Scientist: An isoleucine in a target loop stands out, with two binder side chains resting on it. The target is a SET domain-containing protein-lysine N-methyltransferase from an unclassified Mesorhizobium.

The target sequence is: MVDKMFDRSHAVYVKNVPKKGRGLFSNVTFKVGDVIERAPTWGFDDEAAKLLDRTGLLEYYFVRSDSKINSLTGYVVFGFMSIVNHSSNPNALTVWTDEPSGAWASIVAIKDIEVDEEITQRYLNIAAYPKSIKFVDEVQR

The starting 68-residue minibinder is: SREVVYFMLNEVMGEMSLEEAIEYIISEVEEGDPDAIYLIIDEHGNIHKFENAEEALAFLYELLEEAQ

Here is the predicted structure of the unmutated complex.
Amino acid sequence: MVDKMFDRSHAVYVKNVPKKGRGLFSNVTFKVGDVIERAPTWGFDDEAAKLLDRTGLLEYYFVRSDSKINSLTGYVVFGFMSIVNHSSNPNALTVWTDEPSGAWASIVAIKDIEVDEEITQRYLNIAAYPKSIKFVDEVQR
Amino acid sequence: SREVVYFMLNEVMGEMSLEEAIEYIISEVEEGDPDAIYLIIDEHGNIHKFENAEEALAFLYELLEEAQ
Repeated sequence: MVDKMFDRSHAVYVKNVPKKGRGLFSNVTFKVGDVIERAPTWGFDDEAAKLLDRTGLLEYYFVRSDSKINSLTGYVVFGFMSIVNHSSNPNALTVWTDEPSGAWASIVAIKDIEVDEEITQRYLNIAAYPKSIKFVDEVQR
Repeated sequence: SREVVYFMLNEVMGEMSLEEAIEYIISEVEEGDPDAIYLIIDEHGNIHKFENAEEALAFLYELLEEAQ
């Protein structure tokens, strides 16, 4: 069996929660260290961020904390992990890798995750209010 | 359940060198729970899982030697 296929297709699912938005949930078990999803991204600079700030979509963008050298202002992540909700006691973590094709984001289990359990992570700016301009103006770590 | 501790090397490096970041993580692991599960994400984004502090430290010391 070749391993380049999406062995994890249908491993996660989306559930709409009225008034709370969507969340990401597991269809399988994950062990600590498992990669739940790996997704391509598109990075953007300050000028693009100012334009995006006016759309109301800025809350779905990611900021990297893992290196200022490899960081742009923000990243659109093209995967289910963009709808992962915050928890102060999360079960997952975002890990970044840089490839010739661009930056990739992975969501990695930091706890064992059971079937139907919600996948959550700690947002970097949990204490931030709607500070999209400030968030864009500050180079995040 | 067992405690899980993680470190992302590139995140730690934000204000310090690779060598300094590895030394910082070594110190944290030495002071931490010896029986915790450790996840160490290296400077390339590779995920290394260790079943206890002793195994994590062995990896970290080898990484430190390579960085020097």

How do they meet?

Colleague: These structures and outcomes are all predictions, with no binding measured. That isoleucine, Ile110, forms a nonpolar surface with target Val32, Leu93, Val95 and Val108. The binder's strands cover it, while its first helix meets the polar target loop around Ser65.

Scientist: What does the first trial, Tyr6Asn/Glu11Leu/Lys49Leu in the binder, do?

Colleague: Predicted binding is greatly reduced. Tyr6, on the first strand, lies against target Leu93 and Ile110, which asparagine hardly reaches. The leucines cannot make the hydrogen bonds from Glu11 to target Ser65 and from Lys49 to target Val32's backbone. Any of these losses could matter.

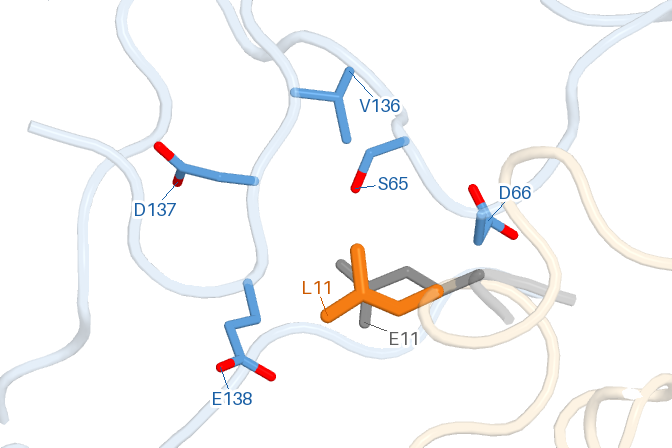
Glu11Leu near target Ser65 and Asp66, with the old side chain gray, the new one orange and target residues blue. Each close-up shows one of several predicted models, with close polar atoms joined by dashes; the discussion ignores those that don't recur across predictions.

Scientist: And Ile47Glu, again on the starting design?

Colleague: It is predicted to be very harmful. Ile47, on the third strand, contacts target Val108, and the variant has no reliable placement. A charge probably suits that greasy patch poorly.

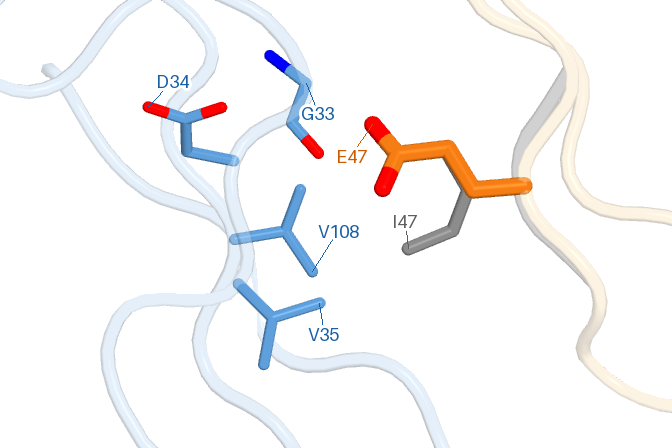
Ile47Glu overlaid on the earlier pose, near target Val35 and Val108.

Scientist: What about Arg2Lys/Met8Gln/Gly14Asn?

Colleague: Predicted binding is improved, making this the running best. On the first strand, Gln8 keeps methionine's contact with target Leu93 and adds a hydrogen bond to Thr94's backbone. In the first helix, Asn14 bonds to target Ser65's backbone and touches Ser67, where glycine made no lasting contact. Neither residue at position 2 engages steadily. The new bonds plausibly help, but no swap is isolated.

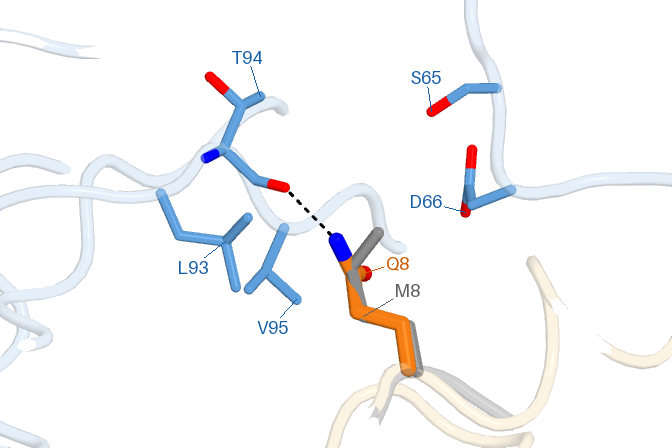
Met8Gln near target Leu93, Thr94 and Val95.

Scientist: From there, how does Asn14Arg fare?

Colleague: It is predicted to be harmless, but is not kept. The backbone hydrogen bond moves from target Ser65 to Asp66 and contact with Ser67 remains, perhaps an even trade.

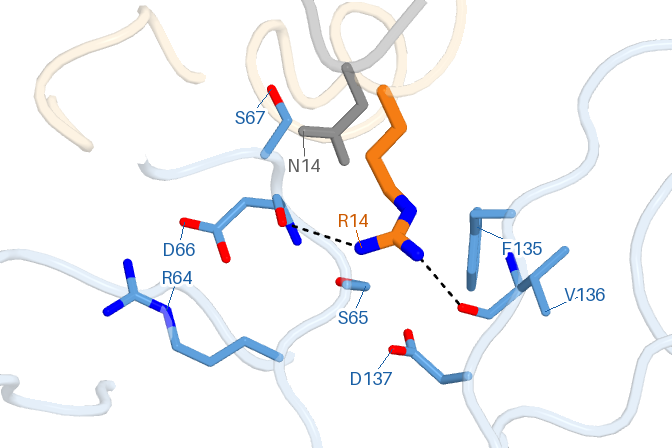
Asn14Arg near target Ser65, Asp66 and Ser67.

Scientist: What comes of Tyr6Phe/Leu39Tyr/Ile47Thr?

Colleague: This is expected to be a much weaker binder, with no dependable pose. All three strand positions cover the nonpolar surface, Leu39 lying against target Val32, Gly33 and Ile110. Tyrosine may crowd that spot, or threonine may cover target Val108 poorly.

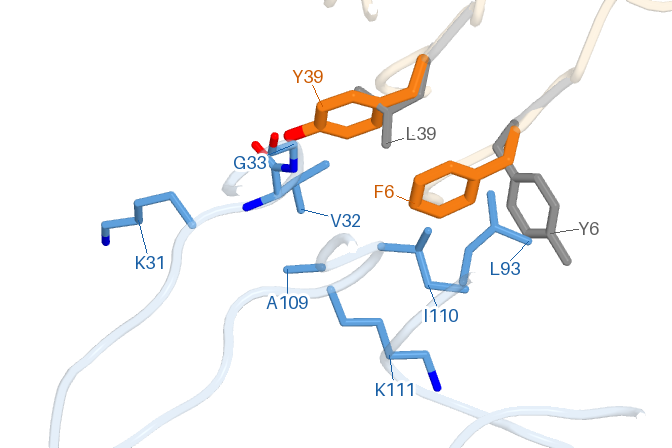
Tyr6Phe/Leu39Tyr overlaid on the earlier pose, near target Val32, Leu93 and Ile110.

Scientist: And Glu11Asp?

Colleague: That swap is predicted to boost binding and joins the running best. By this stage Glu11, in the first helix, touches target Ser65 without hydrogen bonding. Aspartate restores the bond, the pose shifts, and binder Asn14 gains contact with target Asp66. The charge is the same, so shorter reach probably suits this loop.

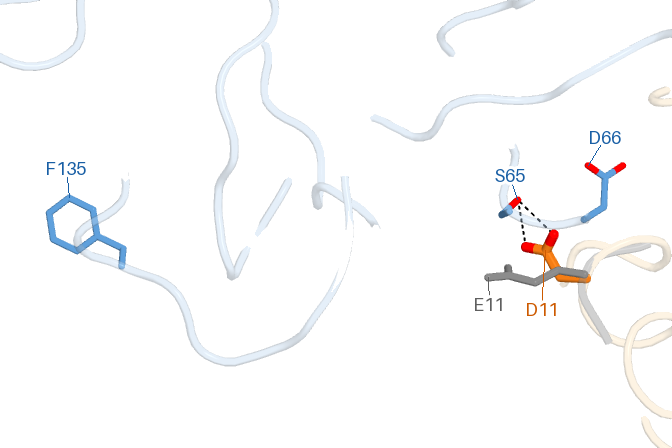
Glu11Asp near target Ser65 and Asp66.

Scientist: What does Asn14Tyr do?

Colleague: It is computed to be highly unfavorable. Asn14 bonds to target Ser65's backbone and nestles against Asp66 and Lys68, whereas the variant cannot be placed reliably. Arginine is tolerated in the earlier design, so the rigid ring may matter more than size alone.

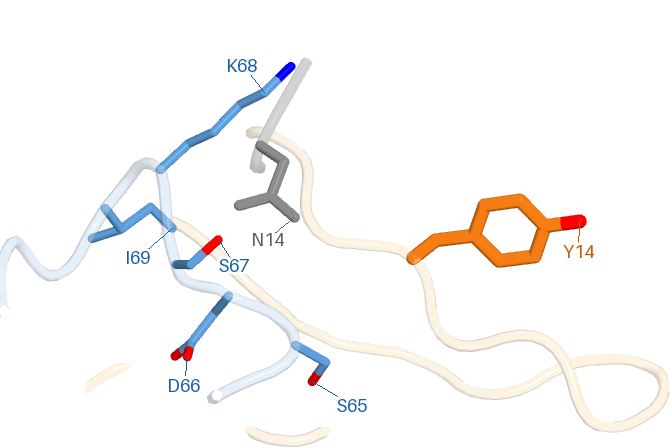
Asn14Tyr overlaid on the earlier pose, near target Ser65, Asp66 and Lys68.

Scientist: How about Asn14Gln/Leu39Ser/Ile41Trp?

Colleague: Predicted binding is sharply reduced, and the pose is uncertain. Besides altering the helix, this changes two second-strand residues. Serine may leave target Val32 and Ile110 uncovered, and tryptophan may not fit where Ile41 meets target Val95.

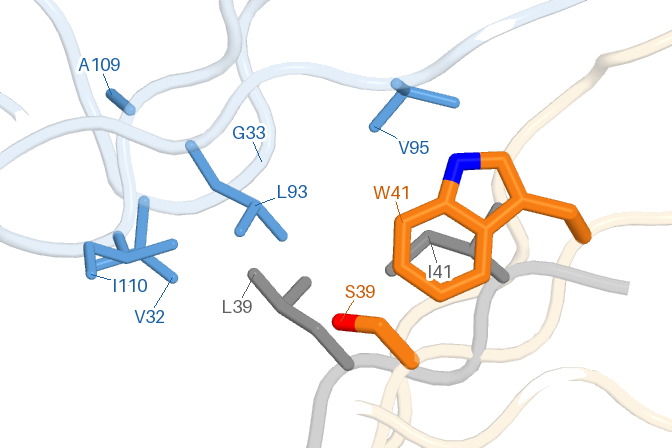
Leu39Ser/Ile41Trp overlaid on the earlier pose, near target Val32, Val95 and Ile110.

Scientist: And His44Asp?

Colleague: Predicted binding is essentially unchanged, and the running best stays. Although the pose shifts, either residue in this binder loop only grazes target Thr97, so its chemistry probably matters little.

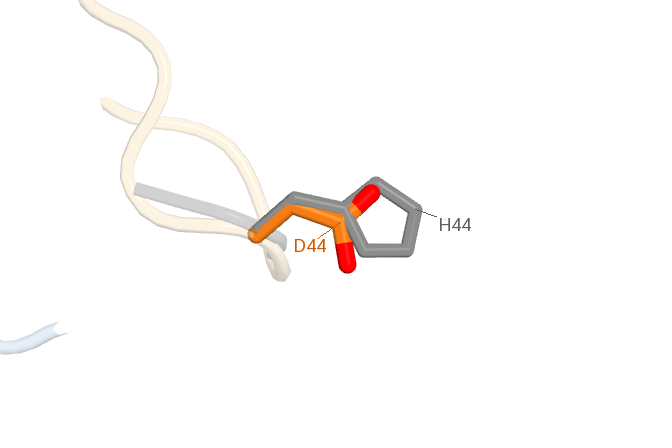
His44Asp, with no target residue close enough to draw.

Scientist: What happens with Glu15Lys?

Colleague: It is predicted to diminish binding. Glu15, in the first helix, forms a salt bridge with target Lys68, while lysine finds no steady partner. Replacing attraction with like charges is the likely cost.

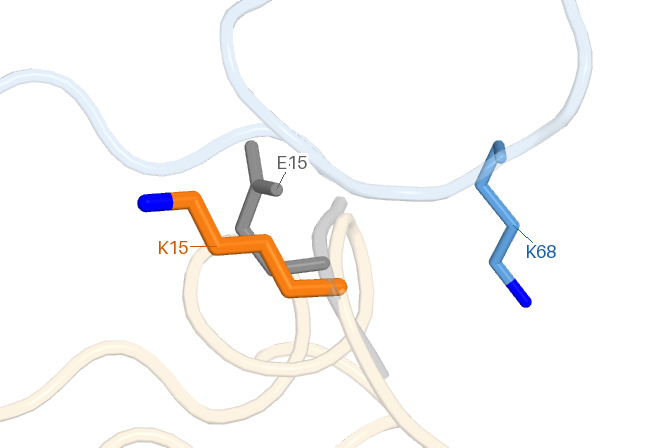
Glu15Lys near target Lys68.

Scientist: And Tyr6Leu?

Colleague: Expect a much weaker binder, with no trustworthy pose. Leucine is hydrophobic too, which suggests that target Leu93 and Ile110 call for the reach or flat face of the tyrosine ring.

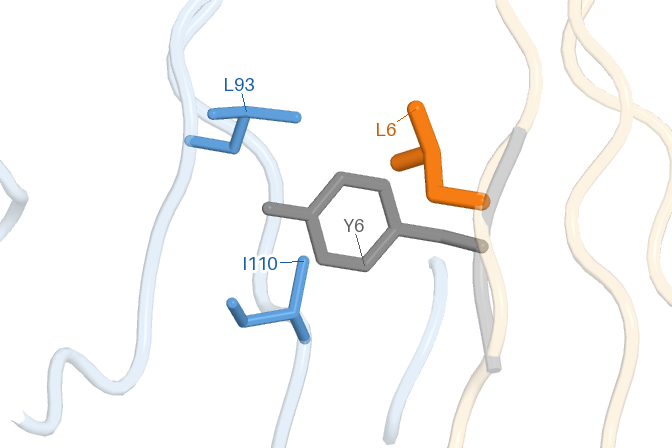
Tyr6Leu near target Leu93 and Ile110.

Scientist: How does Met13Ile turn out?

Colleague: It is computed to be unfavorable. Met13 only brushes target Ile69, but with isoleucine that touch disappears, the pose shifts, and binder Asp11 stops packing against target Ser65. A beta-branched residue may disturb how the helix sits.

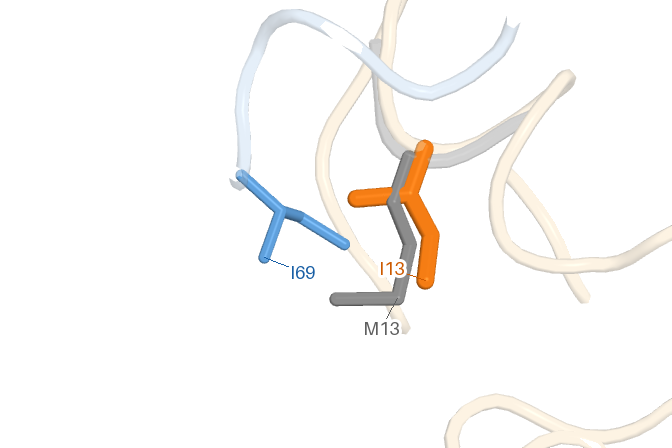
Met13Ile near target Ile69.

Scientist: What about Asp11Gln?

Colleague: Predicted binding is reduced. Glutamine still bonds to target Ser65, but the binder moves and its Asn14 trades target Asp66 for Ser67. As with glutamate, the longer side chain seems to fit less well.

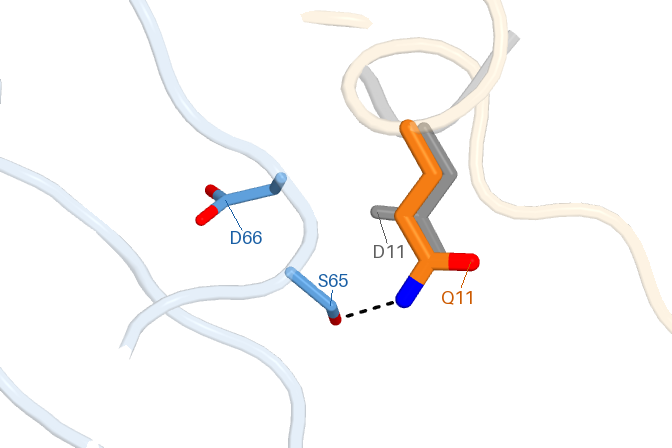
Asp11Gln near target Ser65 and Asp66.

Scientist: And Gly45Ser?

Colleague: The swap is predicted to be harmful. Gly45, on the third strand, skims target Val95, Trp96 and Thr97. Serine gains a hydrogen bond to Trp96's backbone in a shifted pose, so the contacts do not explain the loss.

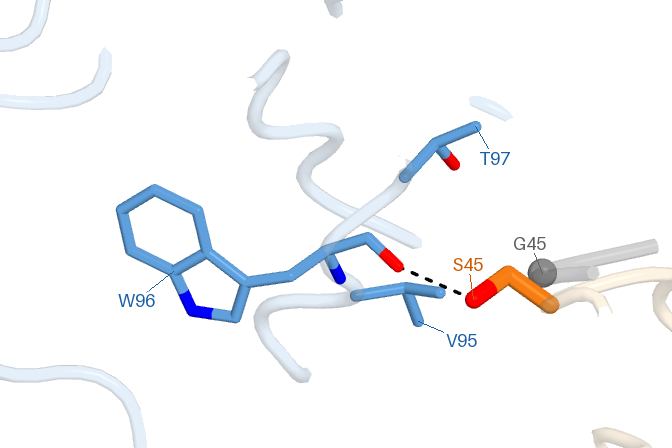
Gly45Ser near target Val95, Trp96 and Thr97.

Scientist: What does Val4Ile/Ile41Leu/Gly45Ser give?

Colleague: Predicted binding is greatly reduced, with no settled placement. The drop exceeds that of Gly45Ser alone, suggesting a further cost from reshaping Val4 against target Val32, Ile41 against target Val95, or both.

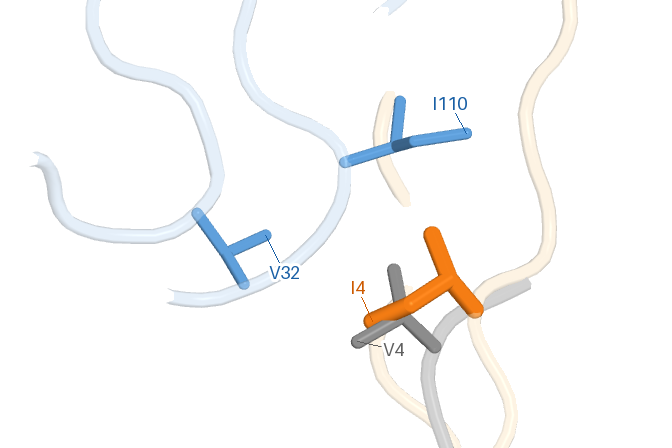
Val4Ile overlaid on the earlier pose, near target Val32 and Ile110.

Scientist: And Asn14Gln by itself?

Colleague: It is predicted to be very harmful, leaving the pose unresolved. An extra methylene may misplace the amide that bonds to target Ser65, whereas arginine's different end group finds another backbone partner. This swap could suffice to explain Asn14Gln/Leu39Ser/Ile41Trp, so that trial says little about its strand swaps.

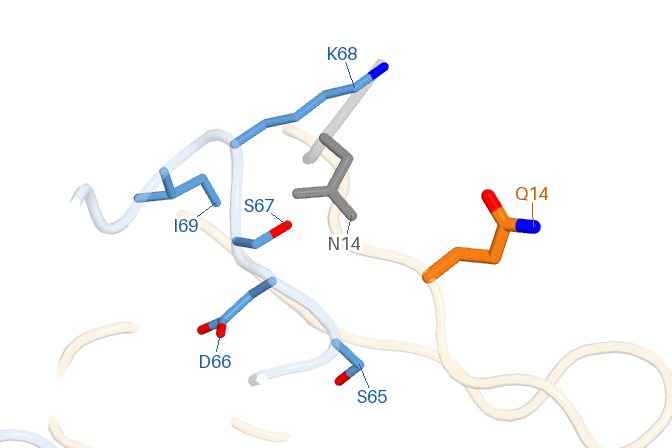
Asn14Gln overlaid on the earlier pose, near target Ser65, Asp66 and Lys68.

Scientist: How about Asp11Gly/Asn14Val/Leu39Phe?

Colleague: Together they are computed to be strongly unfavorable, and no convincing pose emerges. Both side chains that bond to target Ser65 are gone, and a bulkier residue replaces the leucine facing target Val32. Their effects cannot be separated.

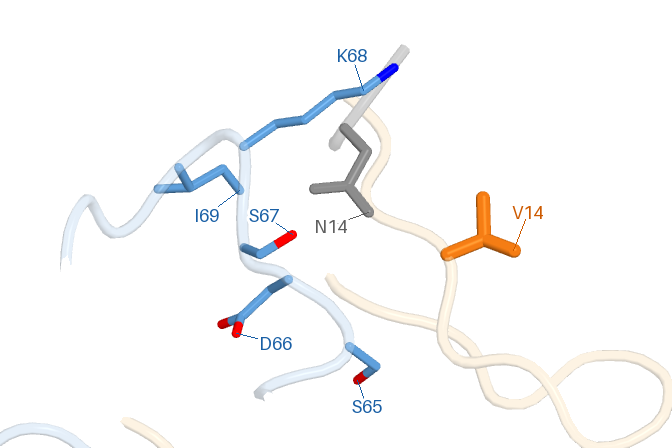
Asn14Val overlaid on the earlier pose, near target Ser65, Asp66 and Lys68.

Scientist: And Val4Ala?

Colleague: It is predicted to be helpful and is carried forward. This loop residue gives up contact with target Val32 for a backbone-to-backbone hydrogen bond with Ile110. Binder Ser1 now bonds to target Asp112's backbone, and binder Glu3 rests on target Ile110. The smaller side chain probably lets the binder's N-terminus settle closer.

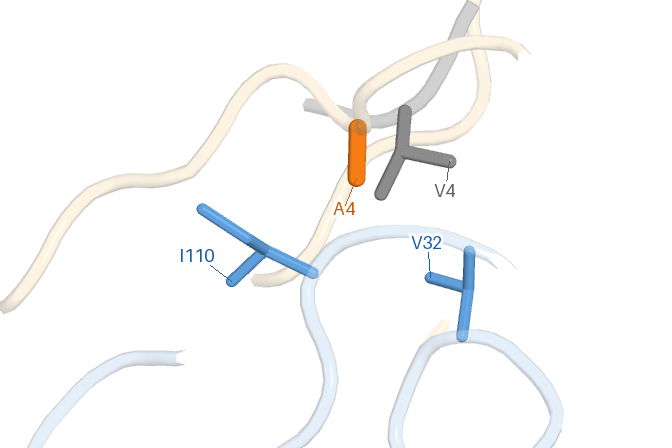
Val4Ala near target Val32 and Ile110.

Scientist: What about Asn10Gly/Glu15Val/Glu28Asn?

Colleague: That is expected to be a far weaker binder. Position 10 loses target Asp66 and Ile69, and position 15 loses what is now only a faint touch on target Lys68. Position 28, in the second helix, has no steady contact either way. The pose shifts and binder Ser1, Glu3 and Gln8 also lose contacts, perhaps because glycine and valine unsettle the first helix.

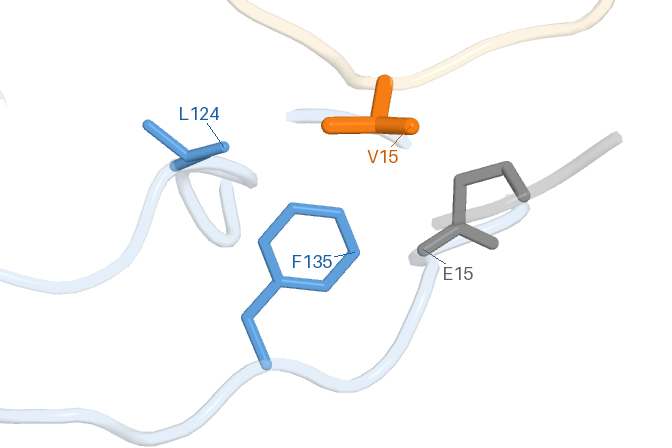
Glu15Val near target Leu124 and Phe135, with the old binder overlaid on the new pose.

Scientist: Which design is best overall?

Colleague: The one carrying Arg2Lys/Val4Ala/Met8Gln/Glu11Asp/Gly14Asn. It is expected to be a much stronger binder than the start, and its interface is modelled with confidence.

Its sequence is: SKEAVYFQLNDVMNEMSLEEAIEYIISEVEEGDPDAIYLIIDEHGNIHKFENAEEALAFLYELLEEAQ

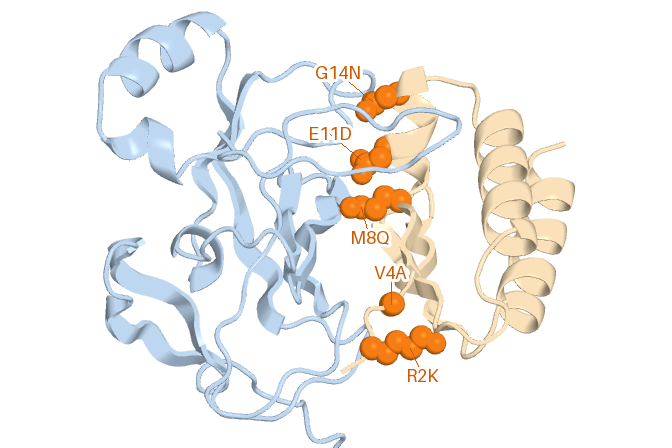
The final complex, with the target pale blue, the binder pale orange and side chains that differ from the start as orange spheres.

Scientist: So what does this target want from a binder?

Colleague: The predictions favor a nonpolar core bordered by hydrogen bonds, many to the target's backbone. In the core, the binder's aromatic Tyr6 covers target Leu93 and Ile110, and its hydrophobic Ile47 covers target Val108. Binder Leu39 and Ile41 complete that surface, with Gln8 and Lys49 bonding to the target's backbone, though none of these four is changed alone.

Facing the target's polar loop, the predictions favor short polar side chains, Asp11 and Asn14, with Asn10 and Met13 retained and an acidic Glu15 near target Lys68. They also prefer small residues at binder positions 4 and 45. They argue against a charge at 47, losing the ring at 6, lengthening 11, glutamine or tyrosine at 14, and lysine at 15.